Designing a minibinder against thiamine-phosphate kinase

An arginine in a loop of the target offered a binder both a charged side chain and a backbone open to hydrogen bonding. It belonged to thiamine-phosphate kinase from Actinomycetes, shown here in what may be a single domain.

Target sequence: MTVTVLGTLAGRAPVLRSGAREGDVVAVAGRLGTAAAGLSLLEHGPRYGQLGAALRGVVQSHCRPVPPLAAGPLAARSGASALMDLSDGLLRDGDRMGRASGVVLDLDESALGAYATLLAEPAVLLGADALAWVLGGGEDHGLLATFPSTSQLPDGFTAIGSVVPPAGGPGGVAVAGRPAQPSGWDHFAR

Starting 64-residue minibinder: MVTFHADVYNGYLHFRGDDDPYHLDGDDYIVIIHDDDPDSPYTVDEVVAMVRRQFPKAKIIVIR

Computed backbone of the complex, before any changes:
């Protein structure tokens, strides 16, 4: 089944996936890894009725995602250089943006750790690696964007890295300067 | 008028290509669902529900 969406630009230029430039700030709107944590709770955790309210909320993030719909147009009005949705996981989607732009999105390990800390409760309960959910977990339906400077970040966006040269490669994603393998969809397609 | 193409998987519309609709302010989206894949794991009603989550104000047209 295929879907086509038609809309108008209302006189604005489009914000493409391929617009990221060296020196841009990488930022995200919405949650990271929460949908993957919710799926893990459903598959490996106590019954839903036995979960406390916070963990039920994490499960709800997987079952009924609420994308930050206002953040996309706000990013465009604030001068975002690139924009896409986060659906297949931060590394996989970051790799797509980096390749499309011919740059590397270099993610800040400290910023990613802050997101992993928000997932500590389900991670401790399940004995899981919260950072793995942040990096590779899909279906959060947040937004990944780049901006020319940190002063342009609108409300709802958190800086998580910077755009760096591709060093002779096709572009992609790195964490703390180390190239990262995309994780996510291709193993589920089997 | 601009056009965006999506694949339907994992209960969500995933846009292909270099451009996504998410930067647009417009309330006047038209979403066309092509119900022409007998191997689809989703019913039309399930895809309509996805569209309502991602484009709450869109006009939806189903082509069979």
């Amino acid at each position: 089944m295929t879907v086509t969406v038609l809309g108008t630009l209302a006189g604005r230029a489009p914000v493409l996936r391929s617009g990221a430039r060296e020196g841009d700030v990488v930022a995200v709107a919405g949650r990271l890894g929460t949908a993957a944590a919710g799926l893990s709770l459903l598959e490996h955790g106590p019954r839903y009725g036995q979960l406390g309210a916070a963990l039920r909320g994490v499960v709800q993030s997987h079952c009924r995602p609420v994308p930050p719909l206002a953040a996309g147009p706000l990013a465009a009005r604030s001068g975002a250089s690139a924009l896409m949705d986060l659906s297949d996981g931060l590394l996989r989607d970051g790799d797509r943006m980096g390749r499309a732009s011919g740059v590397v999105l270099d993610l800040d390990e400290s910023a990613l750790g802050a997101y992993a800390t928000l997932l500590a409760e389900p991670a401790v309960l399940l004995g899981a690696d919260a950072l793995a959910w942040v990096l590779g977990g899909g279906e959060d339906h947040g937004l990944l964007a780049t901006f020319p400077s940190t002063s342009q970040l609108p409300d709802g966006f958190t800086a998580i890295g910077s755009v760096v040269p591709p060093a002779g490669g096709p572009g992609g994603v790195a964490v703390a300067g180390r190239p990262a393998q995309p994780s996510g969809w291709d193993h589920f397609a089997r | 008028m601009v056009t965006f193409h999506a694949d339907v998987y994992n209960g969500y519309l995933h846009f292909r290509g270099d451009d996504d609709p998410y930067h647009l302010d417009g309330d006047d989206y038209i979403v066309i669902i092509h119900d022409d894949d007998p191997d689809s794991p989703y019913t039309v009603d399930e895809v309509v529900a996805m569209v309502r989550r991602q484009f709450p104000k869109a006009k939806i047209i189903v082509i069979r």

All structures were computed rather than measured, and each change in binding reflects how a prediction model rated that variant's interface.

That arginine, target Arg17, hydrogen-bonded to the backbone of binder Phe15, Gly17 and Asp18 and formed a salt bridge with binder Asp20. Nearby, the target's strand from Met1 to Gly7 paired with the binder's first and third strands. Each new design was made from the best one so far, called the working design.

The first design carried H23F. In a binder loop, His23 had rested against target Pro14 and Val15 and hydrogen-bonded with Arg12 and the Val15 backbone. Predicted affinity fell, and the binder could not be placed reliably. Phenylalanine's inability to form a side-chain hydrogen bond may have been the cause.

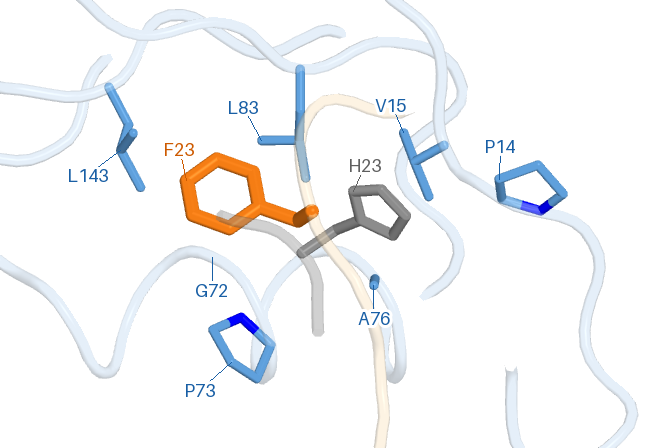
H23F near target Pro14, Val15 and Leu83, with the old side chain gray, the new one orange and target residues blue. Here and below, any dashes link polar atoms that lie close in one sampled model; some don't hold up in repeat predictions, and the text doesn't count them.

A6K and G17F changed binder residues whose backbones bonded to target Val3 and Arg17, respectively. This design was predicted to bind worse, and its position was uncertain. Either large side chain might have obstructed a close backbone approach.

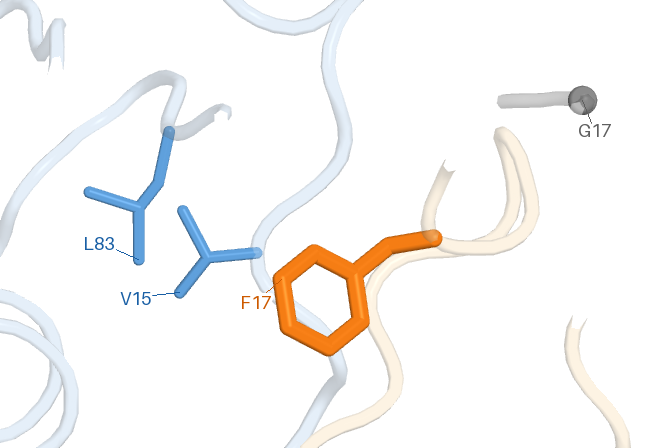
G17F near target Val15 and Leu83, with the variant laid onto the earlier design's pose.

D19A shortened a binder loop aspartate that lay against target Leu16. The modelled interface improved greatly, and this became the working design. Ala19 kept the Leu16 contact, while packing shifted elsewhere, bringing binder Val8 against target Met1. Removing a charge beside a hydrophobic leucine, and between binder Asp18 and Asp20, probably eased both desolvation and repulsion.

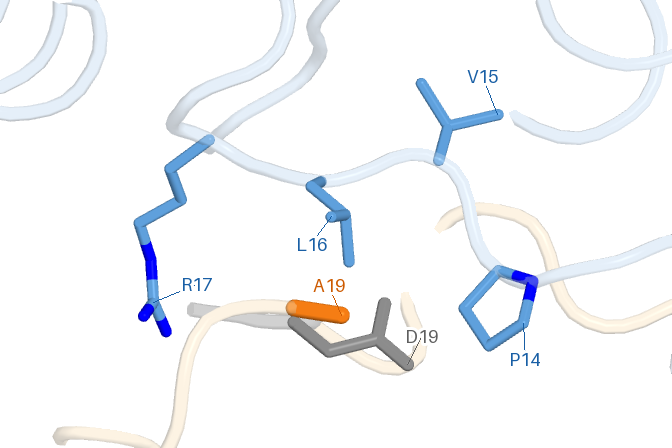
D19A beside target Pro14, Val15, Leu16 and Arg17.

P21K and T43Y altered two binder loop residues: Pro21 sat against target Val5, and Thr43 grazed target Met1. The result was a much poorer predicted binder with no dependable placement. Losing proline's rigidity may have loosened its loop, although the tyrosine could also have contributed.

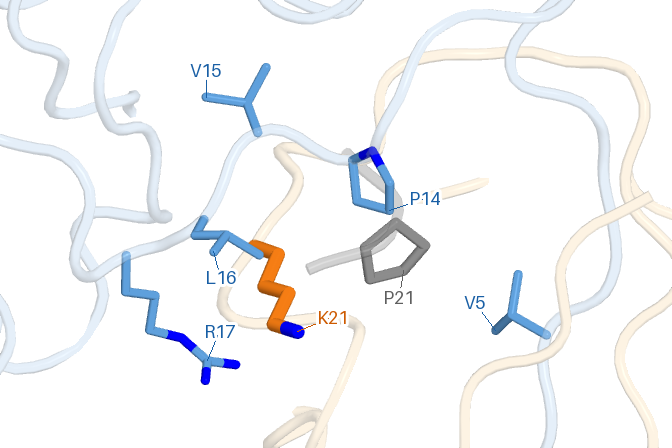
P21K near target Val5, Leu16 and Arg17, with the variant laid onto the earlier design's pose.

H5F and P21Y replaced binder His5, which touched and hydrogen-bonded to target Thr4, and the same proline beside target Val5. Predicted affinity fell sharply, leaving no clear binding geometry. Both designs lacking Pro21 had fared badly, which suggested a role for it without isolating one.

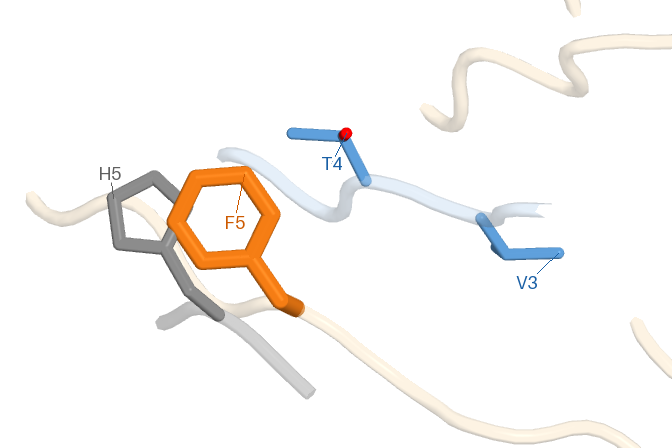
H5F beside target Val3 and Thr4.

S40T added a methyl group to a binder loop serine at the fringe of target Met1. Predicted binding was essentially unchanged, so the working design kept serine. Thr40 fitted more closely against Met1, but that contact apparently added little.

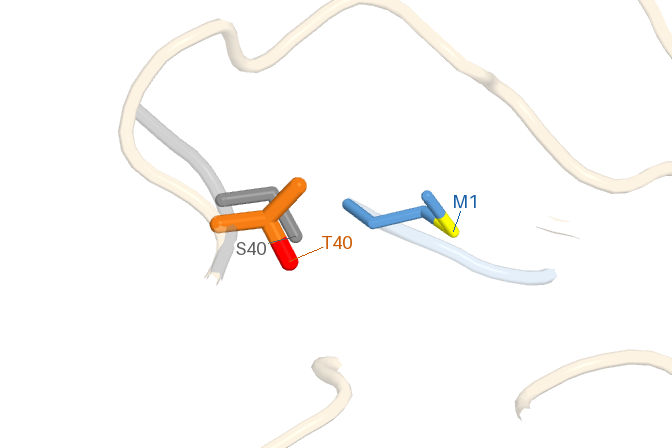
S40T beside target Met1.

D18Y came with Y22D. Binder Asp18 had touched target Leu16 and hydrogen-bonded with Arg17 and Ser18, while binder Tyr22 leaned on target Asp85. By the model, this design was far less likely to bind, and no reliable complex emerged. Tyrosine may have disrupted the bonds to Ser18, and the new aspartate may have repelled Asp85.

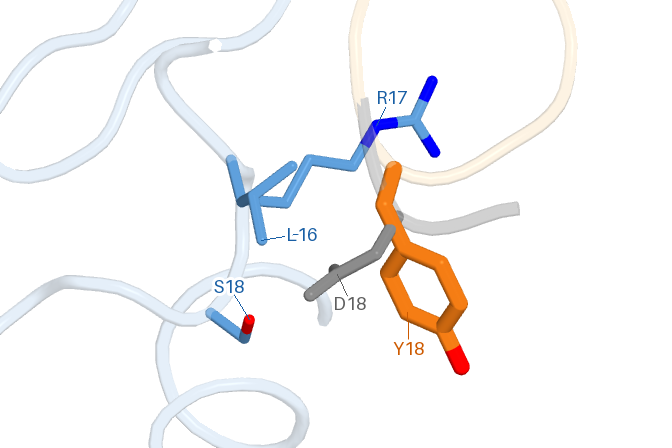
D18Y beside target Leu16, Arg17 and Ser18.

F4H and V51I changed binder Phe4, whose backbone paired with target Val5, and a helix valine that skimmed target Val3. The modelled interface deteriorated severely, and the docking was uncertain. A polar ring in the strand or extra bulk in the helix might have disturbed the binder's own packing.

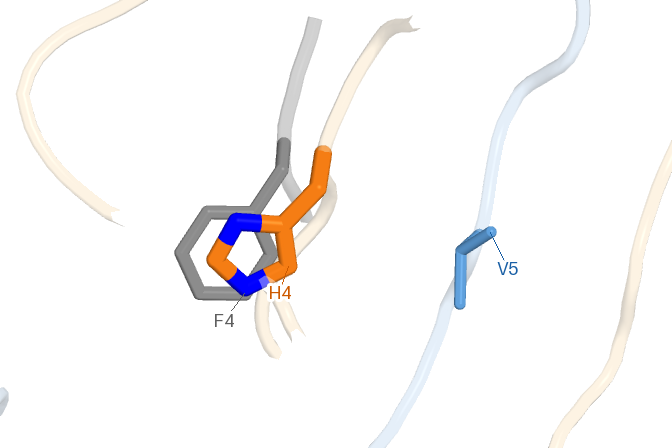
F4H beside target Val5.

R16E and R53Y removed two binder arginines. Arg16 only brushed target Thr2 and Arg17, whereas Arg53 reached from the helix to target Pro65, Pro67 and His141. Predicted affinity dropped steeply. Tyr53 retained only Pro65, binder Gln54 lost target Pro67, and Glu16 made no salt bridge with Arg17. A rigid ring perhaps covered this patch less well than a flexible arginine.

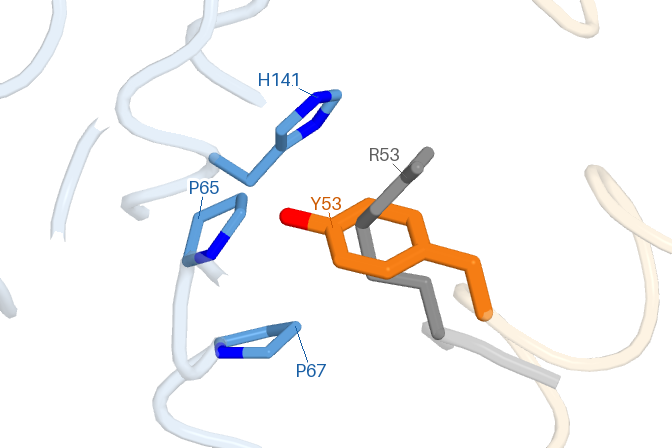
R53Y beside target Pro65, Pro67 and His141.

T3I and A6I both lay in the binder's first strand, where Thr3 lightly touched target Thr4, Val5 and Leu6, and Ala6 paired with target Val3. The design was predicted to bind much worse and had no trustworthy placement. Crowding at binder position 6 was again a plausible cause.

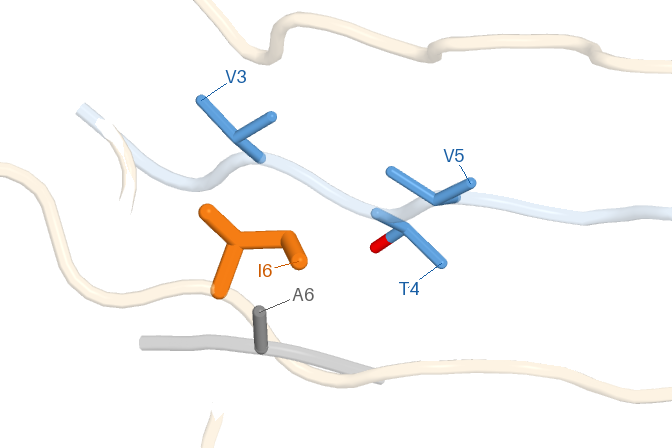
A6I beside target Val3, Thr4 and Val5.

V8A and L13I changed binder strand residues lying against target Met1 and Val3, respectively. The pair gave a poorer predicted binder. Ile13 still met Val3, and Ala8 kept its backbone bond to Met1 but no longer packed against it. Reduced hydrophobic cover may have mattered, along with contacts lost elsewhere.

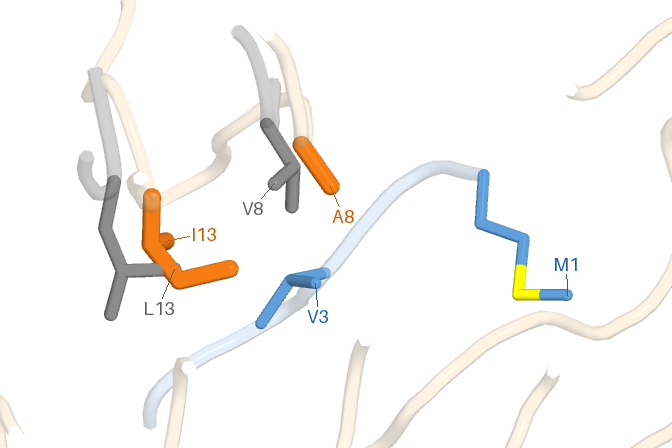
V8A and L13I beside target Met1 and Val3.

F4M and I30F flanked the target strand, where binder Phe4 paired with Val5, and binder Ile30 both paired with and pressed against Leu6. Binding became far less likely by the model, which found no convincing arrangement. Either change in shape could have unsettled the strand pairing.

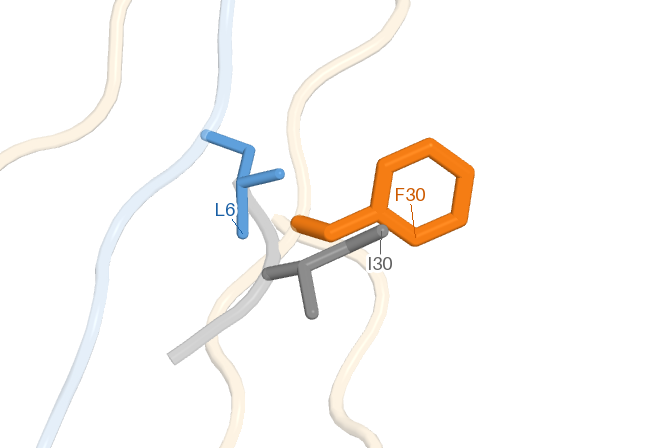
I30F beside target Leu6.

H5T came with Y12K. Binder His5 had bonded to target Thr4, while binder Tyr12 touched target Ser87, Glu139 and His141 and bonded to the backbones of the first two. Predicted affinity rose, and both mutations entered the working design. Lys12 kept the Ser87 contacts and formed salt bridges with target Asp88 and Glu139, whereas Thr5 made only glancing contact. Matching this acidic patch with a positive charge was the likelier explanation, though neither mutation was tried alone.

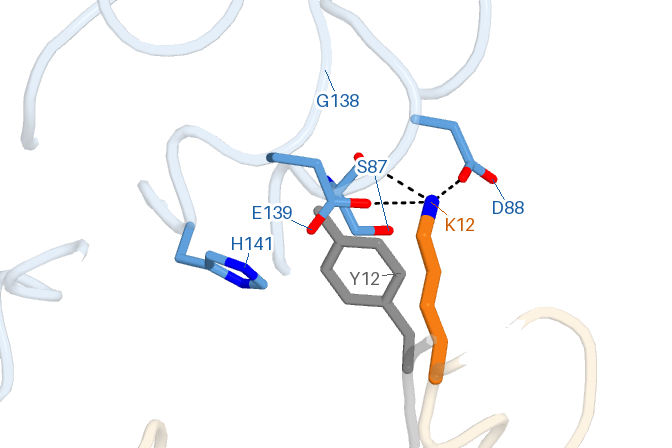
Y12K among target Ser87, Asp88, Glu139 and His141.

F15V shrank a binder strand residue that covered target Val5 and bonded through its backbone to target Arg17. The model predicted much weaker binding and could not settle on a placement. Valine was probably too short to fill the space the ring had occupied.

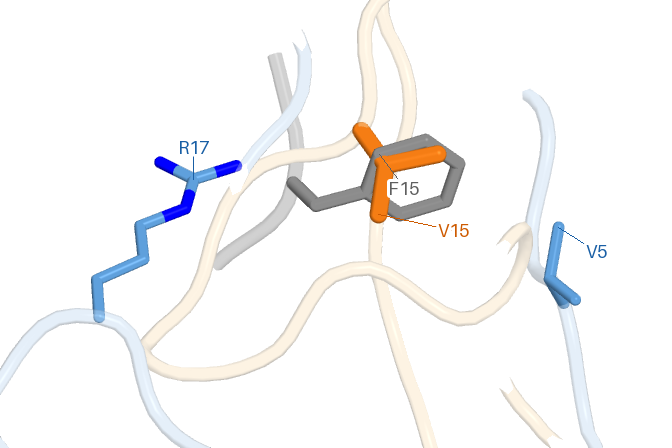
F15V beside target Val5 and Arg17.

A6L and V44L enlarged binder Ala6, paired with target Val3, and a helix valine just reaching target Met1. The modelled interface deteriorated greatly. Leu6 gained packing against target Val3 and Val5, but binder Val8 lost its hold on Met1 and binder Phe15 came off Val5. The added bulk seemed to displace its neighbours, consistent with the designs carrying lysine or isoleucine here.

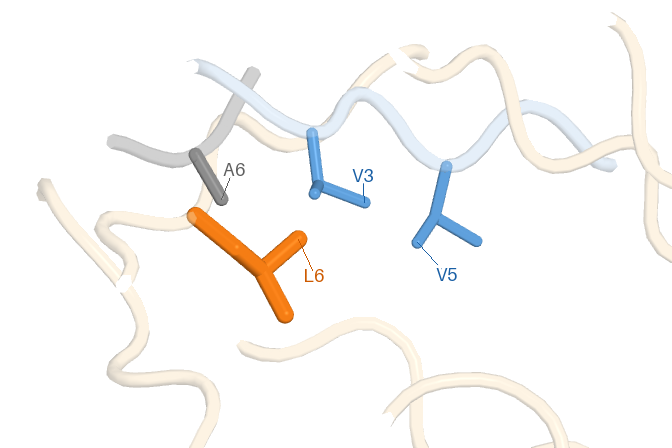
A6L beside target Val3 and Val5.

H23Q and D25E shared a binder loop. His23 by now sat among target Leu9, Pro14, Val15, Gly72, Ala76 and Leu83, and Asp25 formed salt bridges with target Arg12 and Arg77. This design was predicted to bind better and became the working design. Gln23 gave up Gly72 and Ala76 but preserved the hydrogen bond to the Val15 backbone, and its own backbone bonded to Arg12. Glu25 kept both salt bridges and lay along Arg12. Either flexible side chain may have reached its polar partners more comfortably.

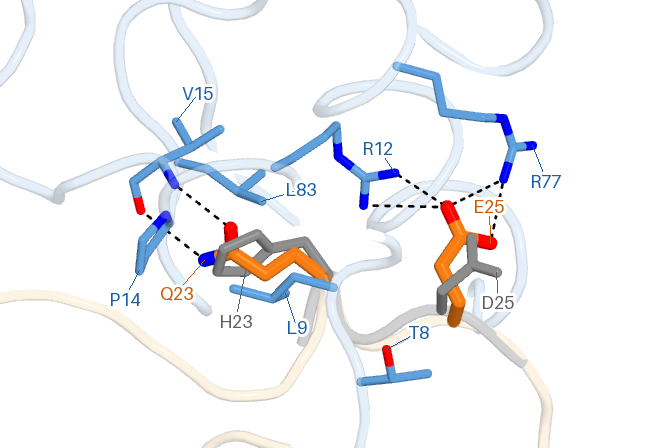
H23Q and D25E among target Arg12, Pro14, Val15 and Arg77.

Q23F replaced the new binder glutamine, which bonded to the target's Val15 backbone within a largely hydrophobic pocket. Predicted affinity fell a long way. Phe23 touched the same target Leu9, Pro14, Val15 and Leu83, but the hydrogen bonds to Val15 and Arg12 disappeared. Together with H23F, this suggested that filling the pocket was insufficient without a polar group.

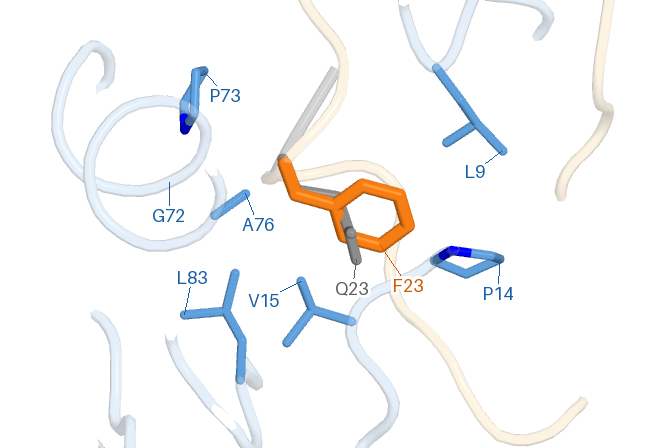
Q23F among target Leu9, Pro14, Val15 and Leu83.

V2A and Y29P changed binder Val2, which paired with target Gly7 and touched Leu9, and a loop tyrosine that scarcely reached target Leu6. The modelled interface improved, and both were kept. Ala2 preserved valine's contacts, while Pro29 settled against target Val5. That contact or a stiffer loop may have helped, but the two mutations' effects could not be separated.

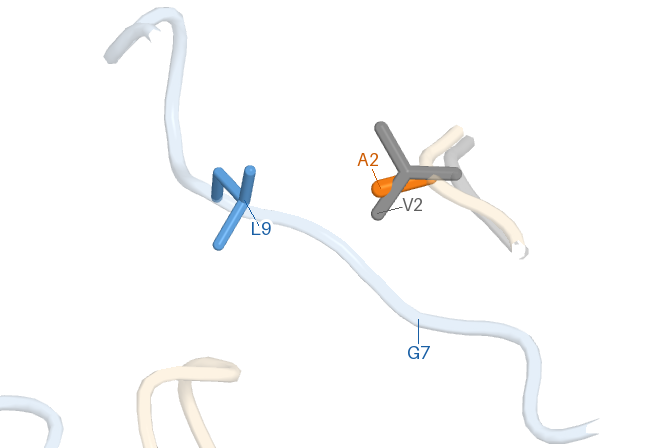
V2A beside target Gly7 and Leu9.

This last design was the best overall. Carrying V2A, H5T, Y12K, D19A, H23Q, D25E and Y29P, it was a far better predicted binder than the start, with a confidently modelled interface.

Final sequence: MATFTADVYNGKLHFRGDADPYQLEGDDPIVIIHDDDPDSPYTVDEVVAMVRRQFPKAKIIVIR

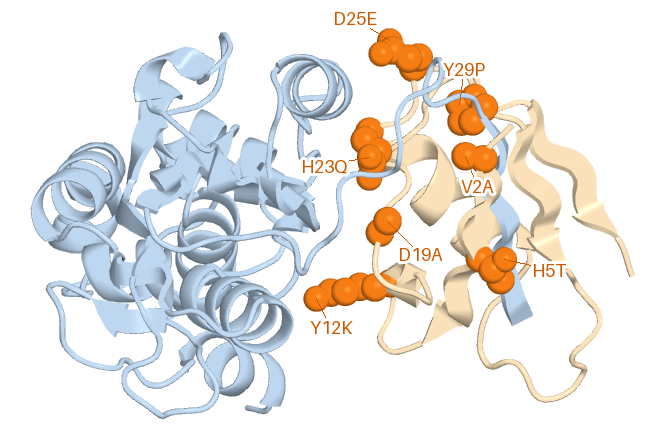
The final complex, with the target pale blue, the binder pale orange and side chains that differ from the start as orange spheres.

The predictions favored a binder that held the target's first strand through the backbones of binder positions 2, 4, 6 and 8 on one side and 30, 32 and 34 on the other. Hydrophobic side chains covered that strand, with binder Phe15 the best supported by a single mutation, and Val8, Leu13, Pro21, Pro29 and Ile30 alongside it. Around target Arg17, the favored binder loop kept Gly17, Asp18 and Asp20 but had a small, uncharged residue at 19. Elsewhere, the predictions favored a hydrogen-bond donor at binder position 23 for the target's Val15 backbone, a positive charge at 12 facing target Asp88 and Glu139, and an acid at 25 facing target Arg12 and Arg77.

The clearest things to avoid in the binder, by the model, were phenylalanine at 23 and valine at 15. Paired mutations argued more tentatively against enlarging Ala6 or replacing Phe4, Pro21, Tyr22 or Arg53. Extra packing brought no predicted benefit when it came at the cost of the existing strand pairing.